Client: A single tyrosine stands out among the alanines, leucines and methionines of this largely helical site. How does a binder cover it? The target is a phasin domain-containing protein from Ectothiorhodospiraceae, and the starting design is a 65-residue minibinder.

Target: MQDQMMNQMQEMMSPVRKLNALMLDNTEKLVSFQLDRARSYADLGIKQMRAALEVNDSKGLQSFMNEQTKLASTLSQQLTDDAKTLAAMGEQFGKELQEVSKENVSTLQETATKATSRKSA

Starting design: MSKKEIKKIFFDFNFSLFSILTRASEKIKNPRYSSFLKPHIAKILIFQFIAQAIILEKLEKKEEE

The two are predicted to dock like this:
Amino acid sequence: MQDQMMNQMQEMMSPVRKLNALMLDNTEKLVSFQLDRARSYADLGIKQMRAALEVNDSKGLQSFMNEQTKLASTLSQQLTDDAKTLAAMGEQFGKELQEVSKENVSTLQETATKATSRKSA
Amino acid sequence: MSKKEIKKIFFDFNFSLFSILTRASEKIKNPRYSSFLKPHIAKILIFQFIAQAIILEKLEKKEEE
């Protein structure tokens, strides 16, 4: 009775561990994405500050503002692309979560069937 | 170029940039995606402010000389 109960509990805990591993994998991907994007946006900001240091007169200011207009367009595009990447990551995670959920239901059904079959025999 | 004219140039640009980034953020209907991008938007605005402060200080010192 105790050994049989412990085995059933261990088999039920495997689906929980699998789900936790998936959650951690997705978290790792999101963190990696955020760090990469933070690096990219910071690099742009540093470039802006270096350009600001080179501005010494009205002509230089005009050149700086022209480059800033181009930067605004680049930022809008990067924000759009990052949103698309996040949507794709979320869709992939949803599919993986659904697959793990189906496997966990199958595992629980198989475990229950084995328990029932042993009692019947 | 006067301090007032420089500040107006920066104000007009900051308004345009804020509008562009806000519109891009609003197209992201899912709040979770929007919240992941907000820190990046905030960083860009901070860097813009710092760059503008650098230029204002440099050009203001030139006007006083």

Consultant: Two binder helices lie along the site. The second passes that tyrosine, target Y41, and runs on to the loop at target V55 to D57, while the first meets target L61 through L79. All structures and outcomes here are model predictions, so experiments might show something different. Each candidate is built on and compared with the parent sequence, the best design so far.

Client: Could you let me know whether F10->Y is likely to hurt the interaction with the target?

Consultant: Yes, it is predicted to hurt badly. Binder F10, in the first helix, rests against target L61 and M65, and with tyrosine the binder has no reliable placement. A hydroxyl may be hard to accommodate on this greasy patch.

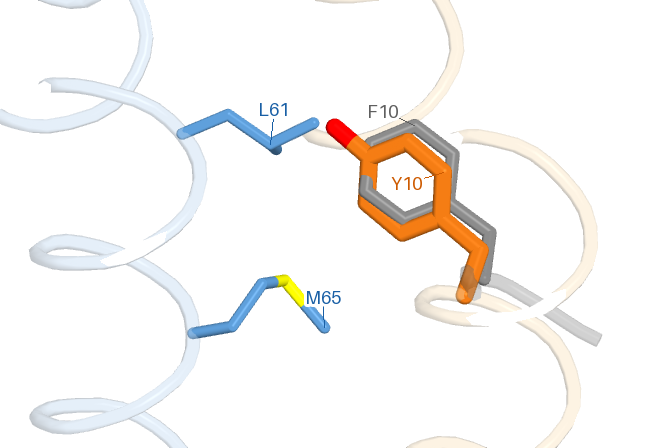
F10->Y beside target L61 and M65, with the old side chain gray, the new one orange and target residues blue. Here and below, any dashes link polar atoms that lie close in one sampled model; only those that persist from model to model count as bonds in the text.

Client: In what direction, if any, would I9->L with F10->V move binding?

Consultant: Sharply downward, in the prediction. Binder I9 and F10 both touch target M65, and this candidate also lacks a dependable pose. Valine is oily but much shorter than phenylalanine, so it may leave the patch underfilled, though I9->L could share the blame.

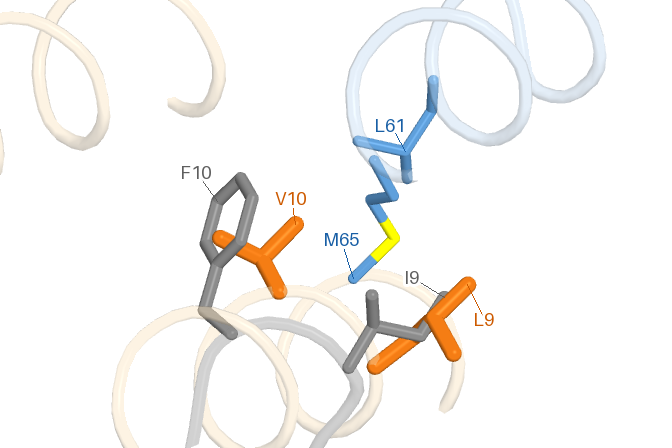
I9->L and F10->V near target L61 and M65.

Client: Is M1->F with L59->I harmful or helpful?

Consultant: Harmful, by the prediction. At the binder's tip, M1 only grazes target S58 and L61, whereas F1 settles on target M65. Binder F10 shifts from target L61 and M65 to F64 and Q68, and binder F13 loses M65, so the new ring may displace existing packing. In the second helix, I59 also gives up L59's contacts with target N56 and D57.

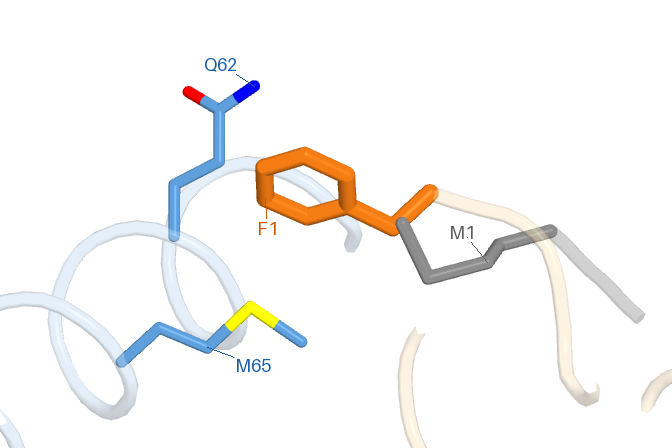
M1->F near target Q62 and M65, with the old binder laid onto the new pose.

Client: Give me a call on Q48->Y: keep, cut, or indifferent?

Consultant: Cut; predicted binding worsens. Binder Q48, in the second helix, hydrogen-bonds to target Q68. Tyrosine keeps that bond and adds packing against target Q68 and L75, so the contacts don't explain the decline. The ring may be too bulky here.

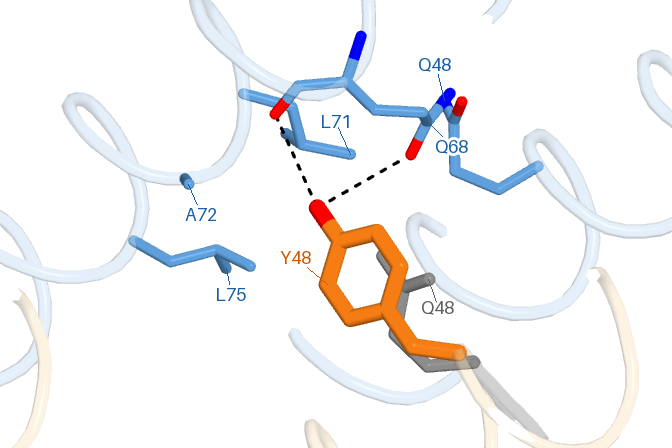
Q48->Y among target Q48, Q68, L71, A72 and L75.

Client: Statement: F10->Y with I50->L would impair recognition of the target. True?

Consultant: True, recognition is expected to suffer severely. Binder F10 covers target L61 and M65, and binder I50 touches target M49, but the candidate cannot be placed with confidence. F10->Y does similar damage alone, so this says little about leucine at 50.

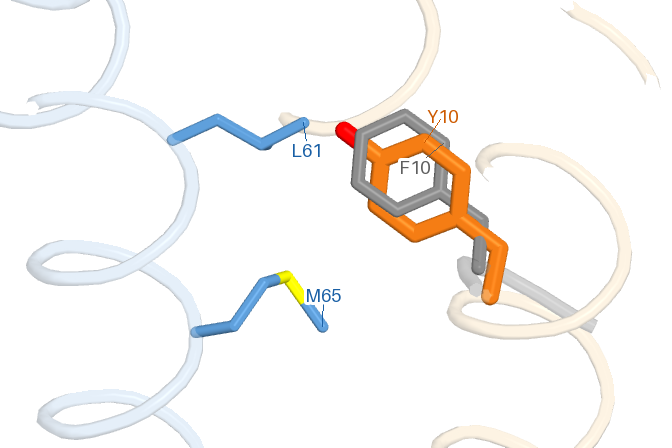
F10->Y next to target L61 and M65.

Client: Label the variant with S25->A and Q48->K as gain, loss, or neutral.

Consultant: A predicted loss. Binder S25, in the first helix, has no consistent target contact, while binder Q48 bonds to target Q68. The new pose is uncertain. A long, charged lysine may be a poor replacement for that neutral amide, but the two substitutions aren't separated.

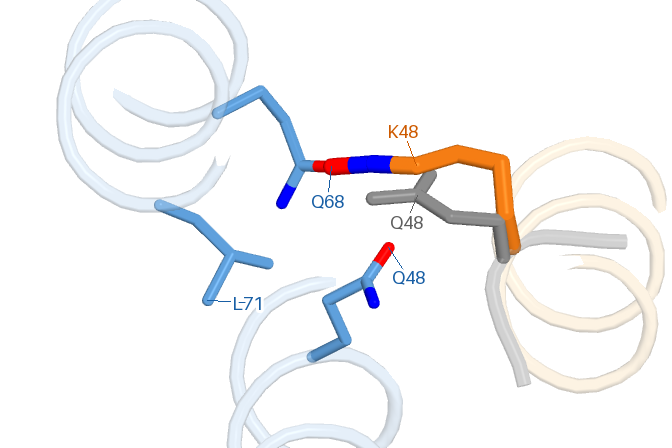
Q48->K near target Q48, Q68 and L71.

Client: Is I20->V with F47->Y likely to hurt the interaction?

Consultant: No, it is predicted to help, and this becomes the parent sequence. Binder position 20 only brushes the target with either side chain. Binder Y47 lies over target A42, G45 and M49 just as F47 does, where the small alanine and glycine leave room for a ring. Binder L21 gains packing on target L75 and L79, but this candidate alone can't show which substitution matters.

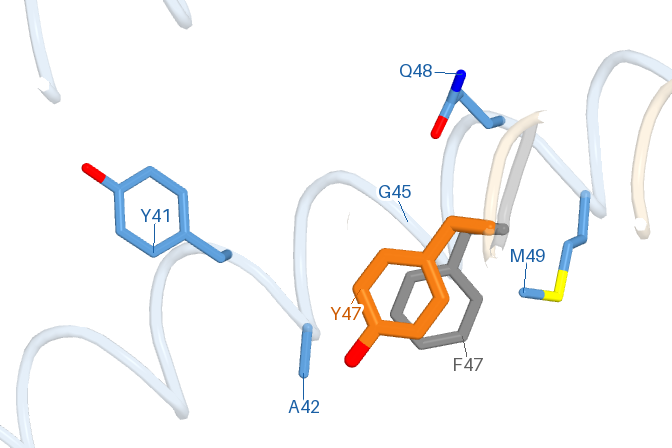
F47->Y over target Y41, A42, G45, Q48 and M49.

Client: Which way, if any, would K43->Q move binding?

Consultant: Upward, as modelled, so it joins the parent sequence. Binder K43, in the second helix, simply leans on target A38, while glutamine hydrogen-bonds to that residue's backbone. That bond plausibly helps, as might removing a positive charge near target R37. Binder K27 also picks up contact with target T80.

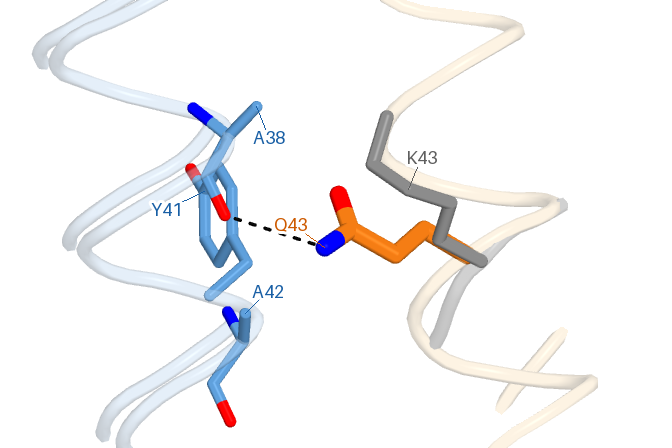
K43->Q beside target A38, Y41 and A42.

Client: Is Y33->I with Q48->T harmful or helpful?

Consultant: Helpful, the prediction says, and both enter the parent sequence. Early in the second helix, binder Y33 by now touches only target G90, whereas isoleucine nestles against target A83, L86 and A87, a nonpolar surface that suits it. Binder Q48 bonds to both the target's Q48 and its Q68, and threonine keeps just the former. Binder K27 loses target T80. The packing at 33 is a tempting explanation, but neither substitution is isolated.

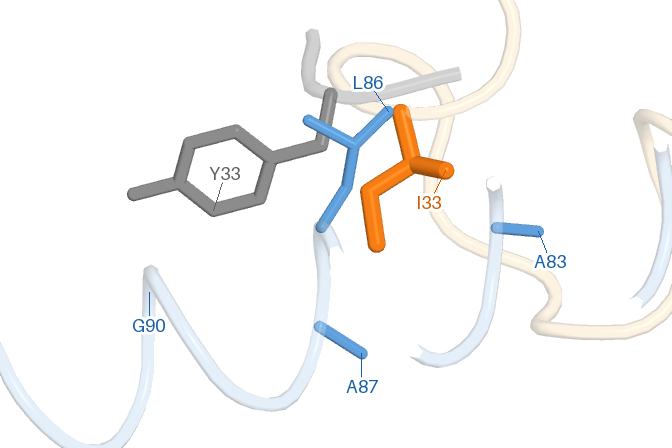
Y33->I against target A83, L86, A87 and G90.

Client: Your call on K38->D with T48->S: keep, cut, or indifferent?

Consultant: Cut; computed binding weakens. Binder position 38 makes no lasting target contact with either charge. Serine at 48 loses threonine's hydrogen bond to target Q48, perhaps because the methyl group helps orient the hydroxyl. Binder L37 also loses target L79 and L86, and the charge reversal next door could contribute.

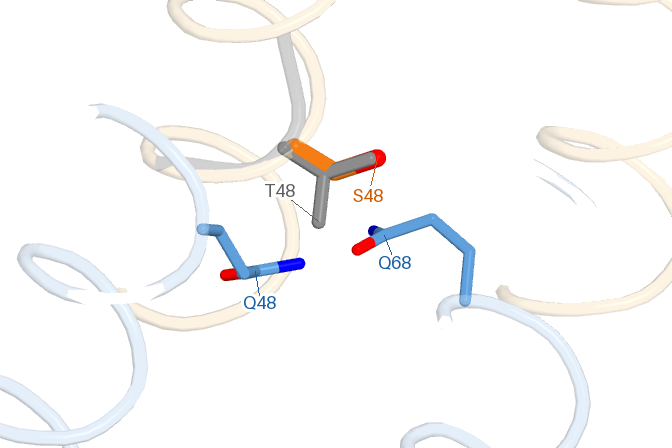
T48->S near target Q48 and Q68.

Client: Statement: F13->Y with K58->R would impair recognition. True?

Consultant: Not true; predicted recognition holds about steady, and the parent sequence stays. Binder Y13 retains F13's packing on target M65 and Q68, reaches target A72 and bonds to the Q68 backbone. Binder R58 keeps lysine's bonds to target N56 and the L53 backbone, adding one to the V55 backbone. Binder K62 loses its bond to the target N56 backbone, which may offset the additions.

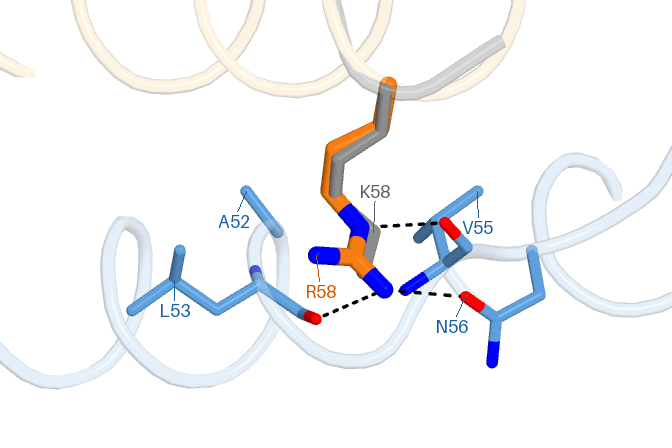
K58->R beside target A52, L53, V55 and N56.

Client: Label I6->T with I55->V as gain, loss, or neutral.

Consultant: A large predicted loss. Binder I6 and I55 approach target L61 from different helices. The smaller, polar T6 hardly reaches it, and binder V55 keeps target A52, V55 and F64 but loses L61. Binder F10 slips off it too. Uncovering this leucine is a likely cause, though each substitution's share is unknown.

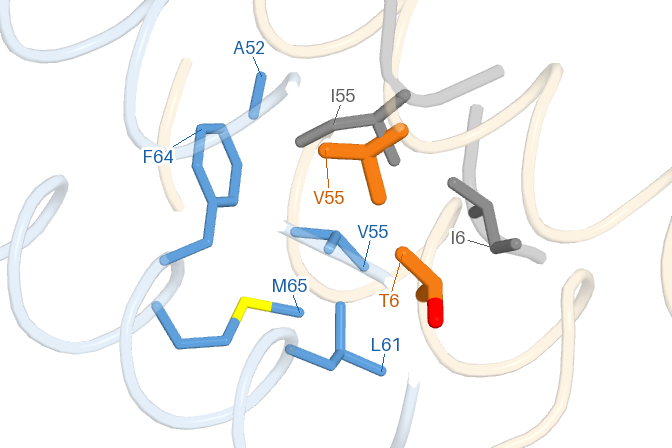
I55->V and I6->T around target A52, V55, L61, F64 and M65.

Client: Would F13->Y with I50->A be likely to hurt the interaction?

Consultant: No, the predicted interaction stays about the same, so neither is carried forward. Binder Y13 again adds target A72 and a bond to the target Q68 backbone. Binder A50 still touches target M49 despite being much smaller than isoleucine, and binder A51 joins it there. Both positions look tolerant, unless opposing effects cancel.

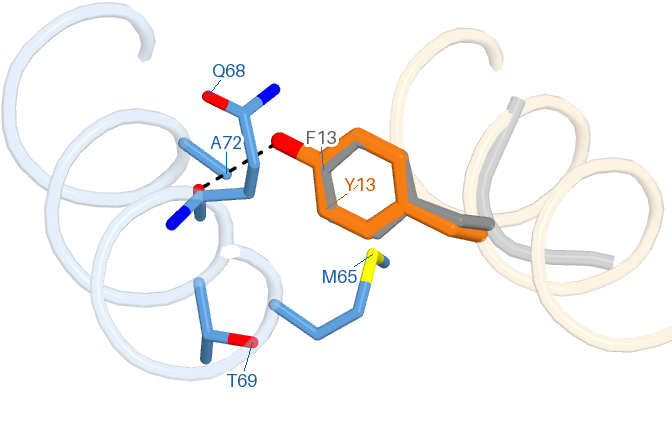
F13->Y along target M65, Q68, T69 and A72.

Client: In what direction would L17->M with I44->T move binding?

Consultant: Steeply downward, according to the prediction. Binder L17 sits on target A72, while flexible methionine only skims A72 and L75. Binder I44 bridges target Y41 and L75, but threonine loses the tyrosine, and neighbouring binder Q43 loses its bond to target A38. Both substitutions loosen hydrophobic packing in the middle of the interface, so either could be responsible.

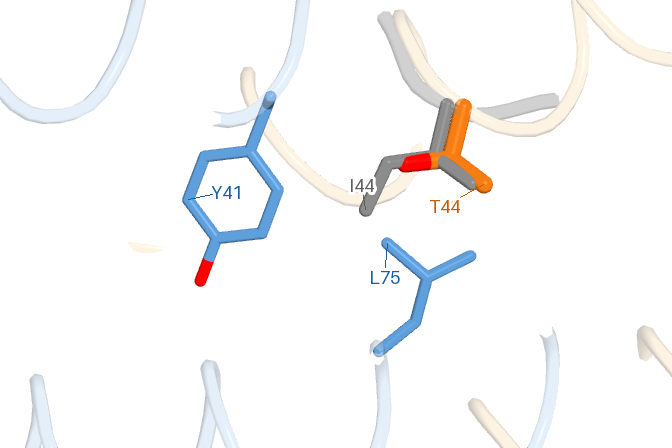
I44->T beside target Y41 and L75.

Client: Is I28->Y with K58->R harmful or helpful?

Consultant: Neither, in the prediction, and the parent sequence stands. In the binder's connecting loop, I28 touches target A83, and tyrosine extends this to target K84 and A87. Binder R58 again adds a bond to the target V55 backbone while binder K62 loses its bond to target N56. Extra contact at these two ends brings no clear benefit.

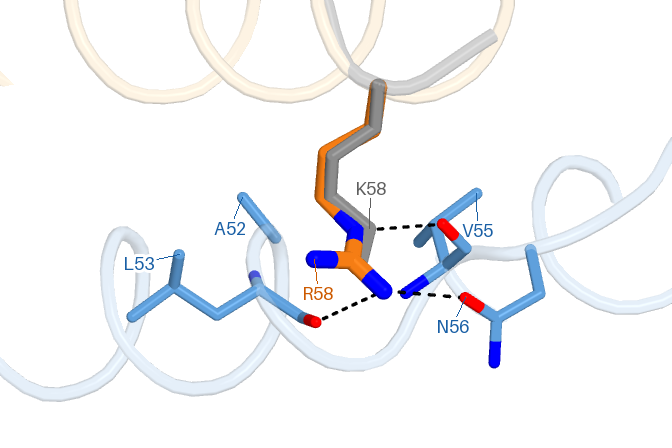
K58->R at target A52, L53, V55 and N56.

Client: Give me a call on Y47->F: keep, cut, or indifferent?

Consultant: Cut; modelled binding worsens. Both rings cover target A42, G45 and M49, although with phenylalanine binder I54 loses target M49 and binder Q43 gains target Y41. This isolates the hydroxyl as useful and suggests F47->Y contributes to the earlier gain. No hydrogen bond to the target appears, so the reason remains unclear.

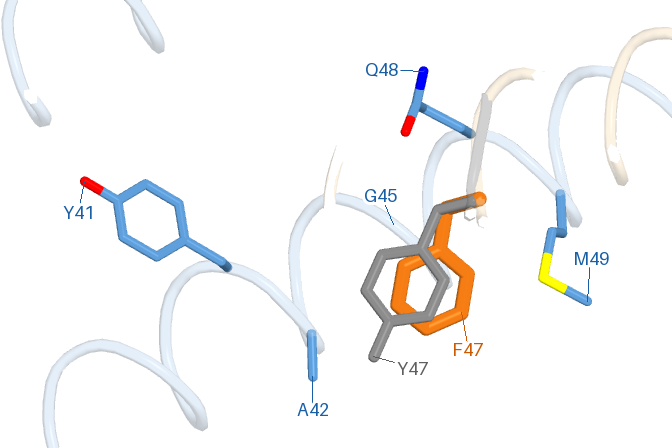
Y47->F over target Y41, A42, G45, Q48 and M49.

Client: Which design comes out best overall?

Consultant: The one carrying I20->V, Y33->I, K43->Q, F47->Y and Q48->T. It is predicted to bind far better than the start, with a confidently modelled interface.

Final design: MSKKEIKKIFFDFNFSLFSVLTRASEKIKNPRISSFLKPHIAQILIYTFIAQAIILEKLEKKEEE

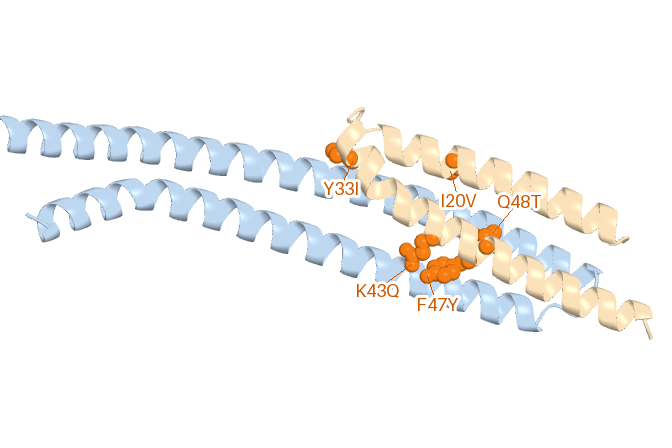
The whole final complex, with the target pale blue, the binder pale orange and side chains that differ from the start as orange spheres.

Client: What does this target want from a binder?

Consultant: The predictions favor close hydrophobic packing along both helices. Target L61 and M65 want phenylalanine at binder position 10, supported by isoleucines at 6, 9 and 55. In the middle, binder L17 covers target A72 and binder I44 spans target Y41 and L75. Binder I33 and L37 fit around target A83 and L86, and tyrosine beats phenylalanine at 47.

Among the binder's polar residues, the predictions favor Q43 for the target A38 backbone and, less certainly, T48 for target Q48. Binder H40 and K58 add bonds to target Q34 and N56. Positions 13, 28, 50 and 58 seem to allow some variation.

They argue against tyrosine at 10 or 48 and, on evidence from paired substitutions, against shrinking the side chains at 6, 10, 44 or 55, or placing lysine or serine at 48. More contacts alone do not ensure better predicted binding.